The target was an HMA domain-containing protein from Streptomyces: MSSSCCSPDGHCSTGTTATATAEPVTTAYAVSGMSCGHCKATLTKVIGELDGVTGVEVDVAAGRVTVTSAAEPDDALIAGVVDEAGYELTGRV

The starting nanobody, numbered sequentially rather than by an antibody scheme, was: QLQLVESGGGLVQAGGSMRLSCAASRNIEWYAIGWHRQAPGKQRELVAKIFPGSIRYADSVKGRFTISRDNTKNTVYLQMNSLKVEDTAVYYCAAYDFSRLARYWGQGTQVTVSS

In silico complex, binder last:
């Protein structure tokens, strides 16, 4: 009995195989109360320490914080961290 | 383990002043430290919070209360001026640890403002 459908290494994959490549998610938030360079450093630090966050960009003049993450971010968690740092997350932009 | 001990509360006449202190058991530079208060029958509310580059006050106390920090003494202060009867509450010191995403509370100190 010979089987010719398989590769030389002896295994075939016959099911649907989803190769998930986790694309980074970029999410922008409006943040009020930002007025100086300290808030850029502060928010970058406290948001950047969250699990799954790979980048934080703070635009003080625009009142915007852009979060790059491995998966959809937890808006409530980020809002909580921003609030604890002394600012207010007002929504996504 | 962070411990917080409040002091300075008591009885004061309306229009008077009082200073609360919150002594921490370790360096507090990278904790968000704040005062919260709870009046009888009300929910606990934020009064003031201090963190590097940020000071925030409740609207009801702006212009009357001042939060400050002395890192050499690991202590946060709340200076309360022009006190009103509605400021009567238990005042709690709280510290938020960003690395653990957790808040630590003191035991509270009673502030009573008499008319």
């Amino acid at each position: 009995m010979s089987s010719s459908c398989c590769s030389p290494d002896g295994h075939c994959s016959t099911g649907t195989t989803a190769t998930a490549t986790a694309e980074p998610v970029t999410t922008a938030y409006a943040v009020s109360g930002m007025s100086c360079g300290h808030c850029k450093a502060t928010l970058t630090k406290v948001i950047g320490e969250l699990d799954g966050v790979t980048g934080v960009e703070v635009d003080v003049a625009a009142g915007r914080v852009t979060v790059t993450s491995a998966a959809e971010p937890d808006d409530a968690l980020i809002a909580g961290v921003v609030d604890e740092a002394g600012y207010e997350l007002t929504g996504r932009v | 383990q962070l411990q917080l001990v409040e002091s300075g509360g008591g009885l004061v006449q309306a229009g008077g002043s009082m200073r609360l202190s919150c002594a921490a058991s370790r360096n507090i530079e990278w904790y968000a430290i704040g005062w919260h208060r709870q009046a009888p029958g009300k929910q606990r509310e934020l009064v003031a919070k201090i963190f590097p580059g940020s000071i925030r006050y409740a609207d009801s106390v702006k212009g009357r209360f001042t939060i400050s920090r002395d890192n050499t003494k690991n202590t946060v202060y709340l200076q309360m001026n022009s006190l009103k009867v509605e400021d009567t509450a238990v005042y709690y010191c709280a510290a938020y640890d960003f690395s653990r995403l957790a808040r630590y509370w003191g035991q509270g100190t009673q502030v009573t403002v008499s008319s």

Every structure and binding outcome here was predicted by computation, and none was checked by experiment.

## Mutant 1: P52→N + S54→R

Both edits fell in the nanobody's CDR2. The backbone of P52 had hydrogen-bonded to the target's T42, and S54 to the backbone of the target's A85. The pair was predicted to stabilize the complex, and this mutant became the template, the design on which further edits were made.

N52 also bonded to T42, while R54 lay against target loop residues G86 and Y87 and hydrogen-bonded to the backbones of G33 and G86. Elsewhere, the binder's F51 lost touch with target V46, and its R56 with G86. Arginine's reach and hydrogen-bond donors plausibly suited the exposed loop backbone, though either edit could have supplied the gain.

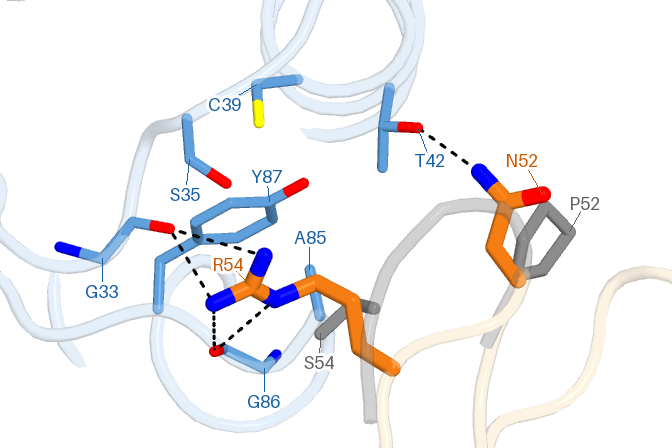
S54→R and P52→N near target G33, T42, G86 and Y87, with old side chains in gray, new ones in orange and target residues in blue. Throughout, dashed lines are the polar contacts of just the one model drawn; some don't hold up in repeat predictions, and the text doesn't count them.

## Mutant 2: R54→V + F98→M

The template's R54 held the target loops around G33 and G86, while F98 in CDR3 nestled against the target's helical residues V46, V81, E84 and A85. This mutant was expected to be a far weaker binder, and it could not be placed reliably on the target. Valine has no side-chain donors and methionine no flat ring, so two separate footholds may have suffered together.

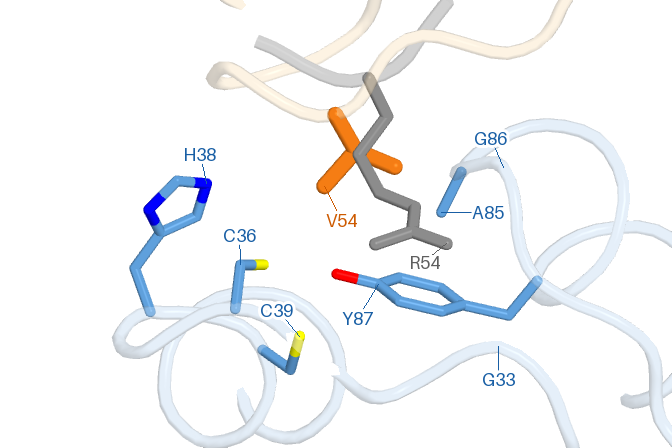
R54→V beside target residues G33, G86 and Y87.

## Mutant 3: W30→D + A32→T

In CDR1, W30 rested on the target's K45 and V46, and A32 only grazed its E84. Replacing both gave a better predicted binder, which took over as the template.

D30 formed a salt bridge with K45, and T32 sat against E84 while hydrogen-bonding to its backbone. The binder's K49 gave up its own salt bridge to E84. An acid facing a lysine and a small hydroxyl-bearing residue facing backbone both made chemical sense, but their contributions could not be separated.

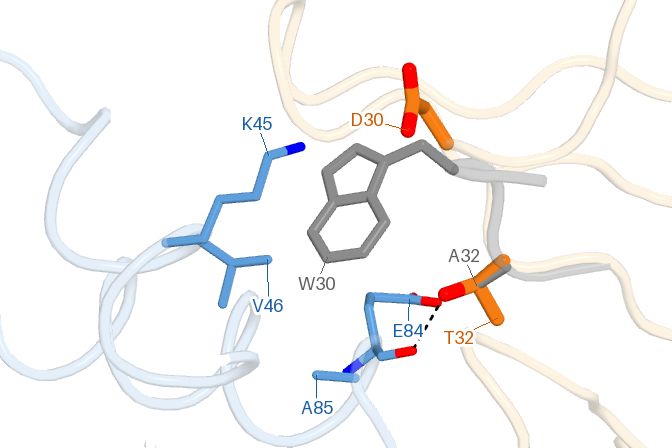
W30→D and A32→T with target residues K45, V46, E84 and A85.

## Mutant 4: F51→M + F98→I

These edits replaced two phenylalanines. F51 in CDR2 lay against target T42, V46 and A85 in this template, sharing the latter two with the binder's F98. The change was predicted to destabilize the complex severely, leaving no dependable binding arrangement. Both replacements were still hydrophobic, which suggested that this helical surface needed the shape of a ring at one or both positions.

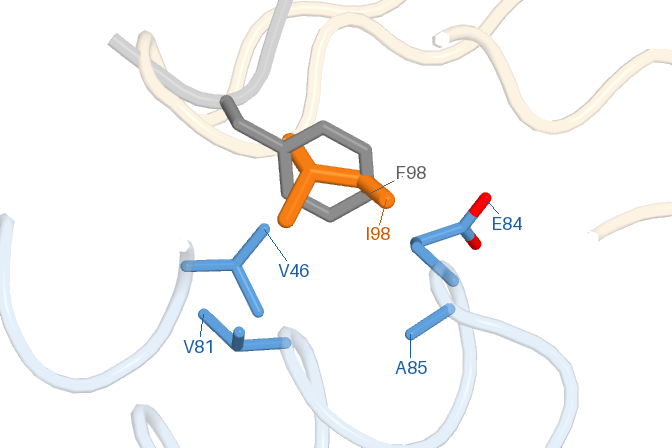
F98→I among target residues V46, V81, E84 and A85.

## Mutant 5: T32→Y + Y96→N

The binder's T32 and its CDR3 residue Y96 both leaned on the target's E84, with T32 also bonding to the backbone there. The result was a much poorer predicted binder whose position on the target was uncertain. Tyrosine may have crowded position 32, while asparagine may have been too small to cover E84 from position 96.

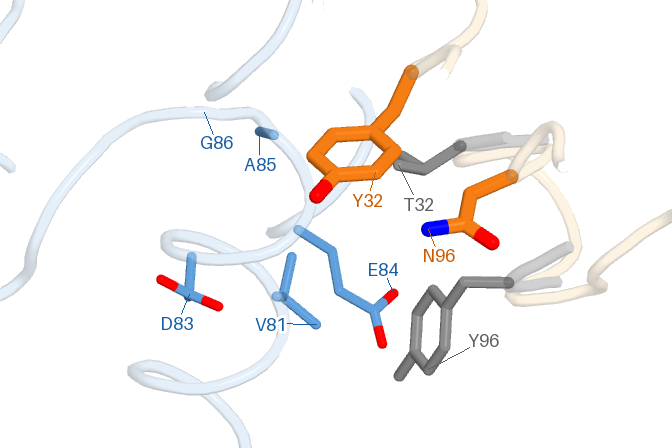
T32→Y and Y96→N around target residues D83, E84 and A85.

## Mutant 6: R54→Y + Y96→W

Large aromatics replaced R54, which bonded to the backbone of target G33 and G86, and Y96, which flanked target E84. Predicted binding was much weaker than the template's.

W96 still lay against E84, but Y54 merely brushed G86, and arginine's hydrogen bonds were gone. That pointed to position 54 as the likelier cause, although a cost from the bulkier tryptophan could not be excluded.

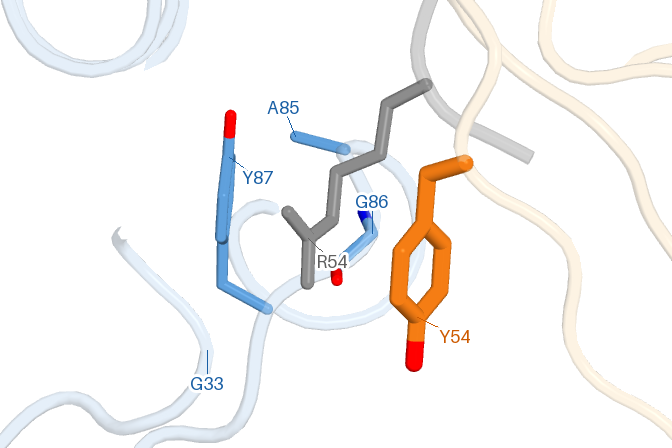
R54→Y next to target residues G33, A85, G86 and Y87.

## Mutant 7: T32→S + F51→R

In the template, T32 engaged the target's E84, and F51 covered its T42, V46 and A85. Together the edits were predicted to destabilize the complex greatly, and no trustworthy contacts emerged. Serine kept threonine's hydroxyl but dropped its methyl group. Arginine was the more drastic change and probably the more costly, since it brought a charge to a largely nonpolar patch.

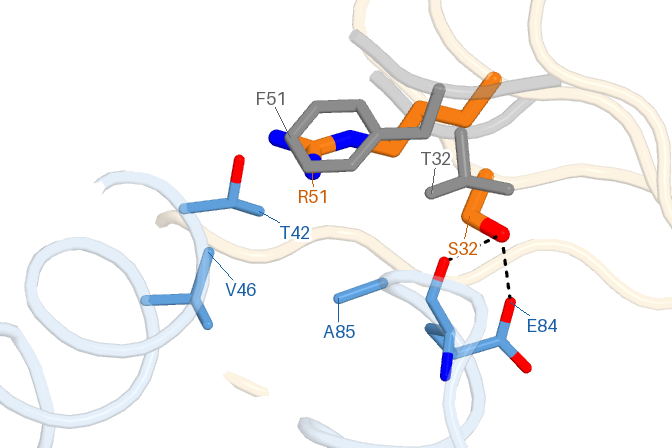
F51→R and T32→S with target residues T42, V46, E84 and A85.

## Mutant 8: R56→M + Y96→T

R56 in CDR2 touched the target's G86, while Y96 lay alongside its E84. The mutant was expected to bind far more weakly and had no well-defined placement. Threonine's short, branched side chain may have failed to replace the tyrosine ring, and the effect of methionine at 56 remained unknown.

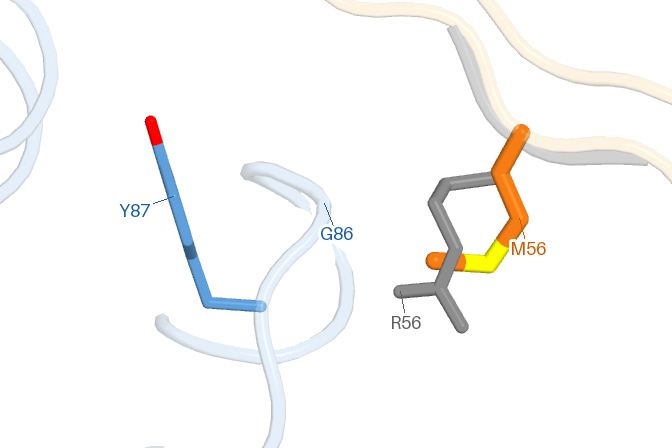
R56→M near target G86 and Y87, with the mutant overlaid on the template's pose.

## Mutant 9: R54→I + F98→M

Isoleucine took the place of the arginine spanning target G33, G86 and Y87, and methionine again replaced the ring beside target V46 and V81. Like mutant 2, this was a far poorer predicted binder without a credible bound structure. The shared F98→M was a natural suspect, but both mutants also put a branched, nonpolar residue at 54, so neither isolated it.

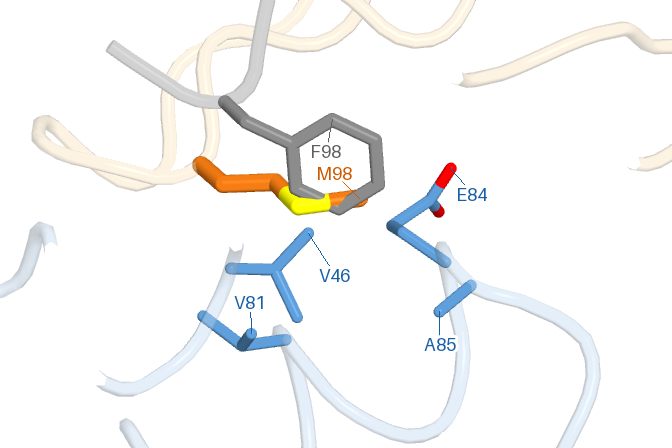
F98→M facing target residues V46, V81, E84 and A85.

## Mutant 10: D30→Y + R54→H

The template's D30 paired with target K45, and its R54 bonded to the backbone at target G33 and G86. This mutant was expected to be a weaker binder, though the drop was less steep than in mutant 9.

Y30 traded the salt bridge for packing against the target's K45 and V46 and a hydrogen bond to its E49. H54 kept the bond to G86 and the contact with Y87, but did not reach G33. Histidine's partial imitation of arginine may have limited the damage.

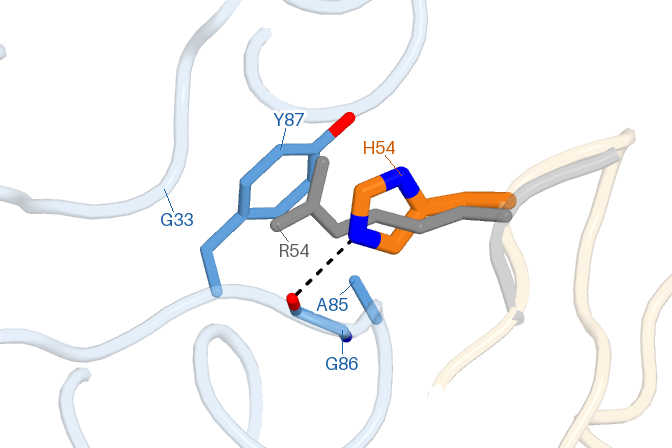
R54→H alongside target residues G33, A85, G86 and Y87.

## Mutant 11: T32→H + R54→Y

Both original residues hydrogen-bonded to target backbone, T32 at E84 and R54 at G33 and G86. Swapping them for rings was predicted to destabilize the complex sharply, and the binding geometry was left unresolved. Such bonds depend on distance and angle, so even polar rings may have been unable to reproduce them. Tyrosine at 54 had already made little contact in mutant 6.

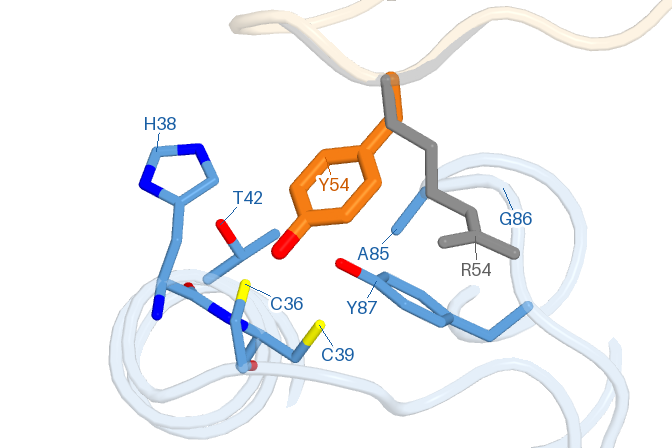
R54→Y near target H38, C39, G86 and Y87, with the mutant superimposed on the template's pose.

## Mutant 12: F98→L + R103→H

Within CDR3, F98 sat against the target's V46, V81, E84 and A85, and R103 formed a salt bridge with E84. A much poorer predicted binder resulted, with no convincing fit to the target. Leucine offers less surface than phenylalanine, and histidine is shorter than arginine and mostly uncharged at neutral pH. Lost packing, lost charge pairing or both could have been responsible.

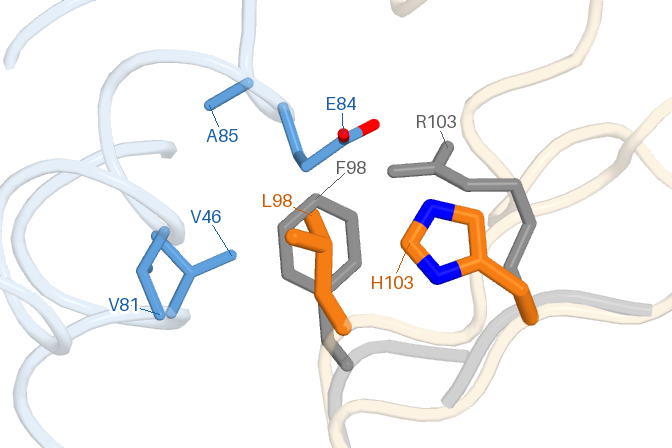
F98→L and R103→H with target residues V46, V81, E84 and A85.

## Mutant 13: R54→Q + Y96→I

These edits changed the arginine lying across target G33, G86 and Y87 and the tyrosine beside target E84. The mutant was expected to be a much weaker binder, and its contacts were too uncertain to interpret. Glutamine can donate hydrogen bonds but may have lacked the necessary reach or charge, while isoleucine could not offer E84 a flat face.

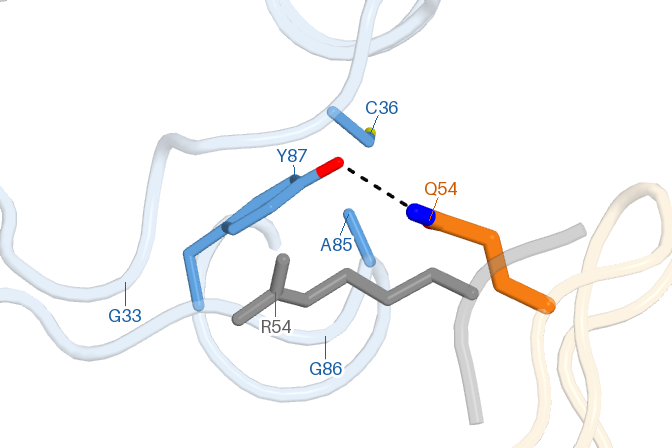
R54→Q close to target residues G33, C36, G86 and Y87.

## Mutant 14: R54→D + L101→I

R54 bonded to the target's loop backbone, and L101 in CDR3 met the target leucines L50 and L77. The prediction was a strongly destabilized complex with no settled orientation. Aspartate, short and negative, was probably a poor partner for backbone carbonyls. Isoleucine only shifted a branch point, but this pairing could not show whether that was tolerated.

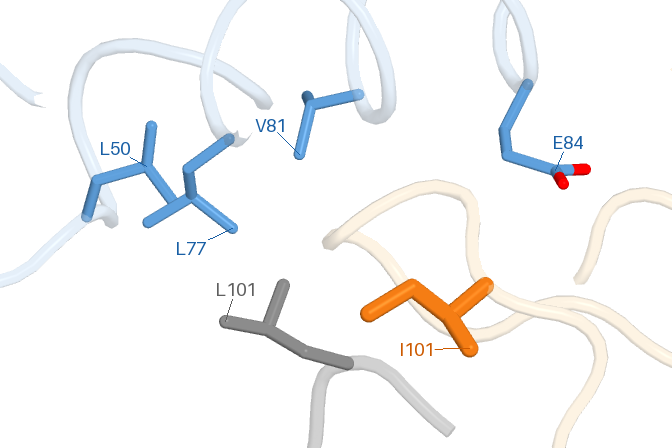
L101→I near target L50, L77 and V81, with the mutant placed in the template's pose.

## Mutant 15: N52→S + Y96→K

The binder's N52 hydrogen-bonded to target T42, and its Y96 pressed against target E84. This was a far poorer predicted binder, for which no reliable interface appeared. Lysine might seem a natural partner for glutamate, yet any attraction did not rescue the pair. The ring's packing may have mattered more, or serine may have fallen short of T42.

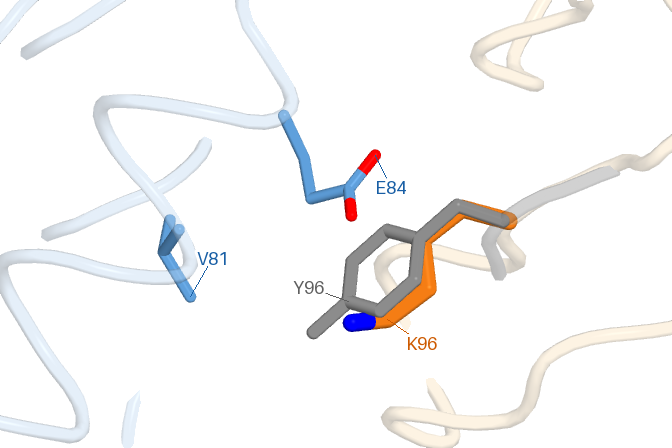
Y96→K beside target V81 and E84, with the mutant mapped onto the template's pose.

## Mutant 16: N52→L + L101→M

Before these edits, N52 bonded to the target's T42, and L101 touched both its L50 and L77. The new combination was expected to bind much more weakly.

L52 only skimmed T42, with no hydrogen bond, and M101 kept L77 but lost L50. Leucine's lack of a polar group and methionine's different shape could each have loosened the fit.

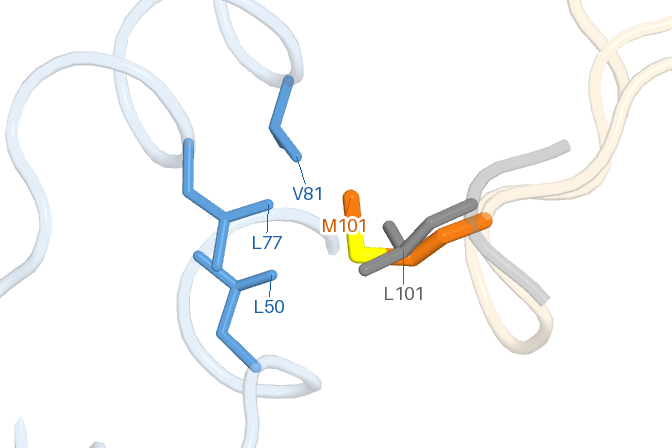
L101→M with target residues L50, L77 and V81.

## Mutant 17: I33→V + R56→P

I33 in the binder's CDR1 had no consistent contact with the target, while R56 rested on target G86. The edits were predicted to stabilize the complex relative to the template, still mutant 3, and both were kept.

V33 likewise made no lasting contact, and P56 still rested on G86, so these contacts did not explain the gain. Proline may have stiffened CDR2, or valine may have adjusted packing within the nanobody.

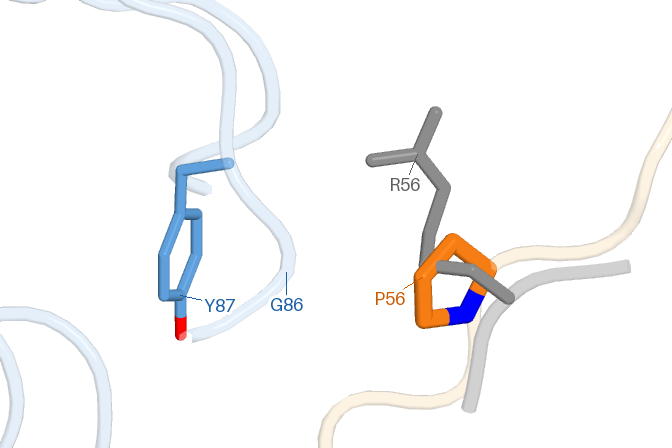
R56→P next to target residues G86 and Y87.

## The resulting design

Mutant 17 was the best design overall, carrying W30→D + A32→T + I33→V + P52→N + S54→R + R56→P. It was a far better predicted binder than the starting nanobody, although confidence in its modelled interface was only moderate.

Its sequence was: QLQLVESGGGLVQAGGSMRLSCAASRNIEDYTVGWHRQAPGKQRELVAKIFNGRIPYADSVKGRFTISRDNTKNTVYLQMNSLKVEDTAVYYCAAYDFSRLARYWGQGTQVTVSS

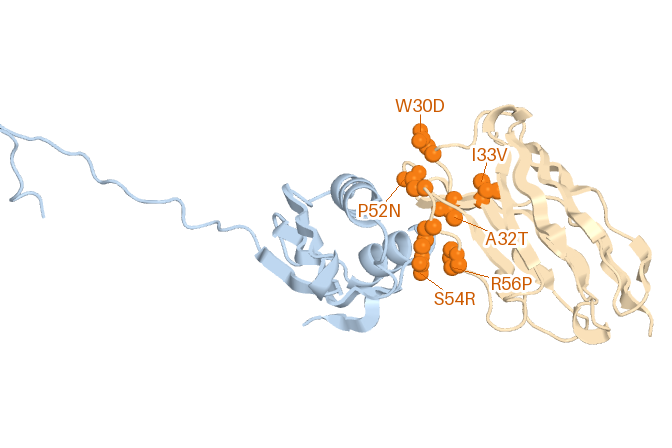
The whole final complex, with the target in pale blue, the binder in pale orange and side chains that differ from the start as orange spheres.

## What this target wanted

The predictions favored aromatic rings at binder positions 51 and 98, covering the target's helical patch around V46 and A85, with leucine at 101 reaching target L50. Around the target's E84, they favored a compact threonine at 32 for the backbone hydrogen bond, tyrosine at 96 for packing and arginine at 103 for charge pairing. Next door, the binder's K49 held target D83 through a salt bridge and a backbone hydrogen bond.

In CDR2, the preferred residues were asparagine at 52, bonding to target T42, and a long hydrogen-bond donor, arginine, at 54, bridging the target loops at G33 and G86. Proline at 56 was favored together with valine at 33. Aspartate at 30 also arrived in a favorable pair, but its salt bridge to target K45 was not among the final contacts, making it a less certain requirement.

The predictions argued against replacing the rings at 51, 96 and 98, even with other hydrophobic residues, and against putting bulk at 32 or giving up arginine at 54. Because every mutant carried two edits, these preferences were inferences, best supported at 54, 96 and 98, where several different replacements all accompanied weaker predicted binding.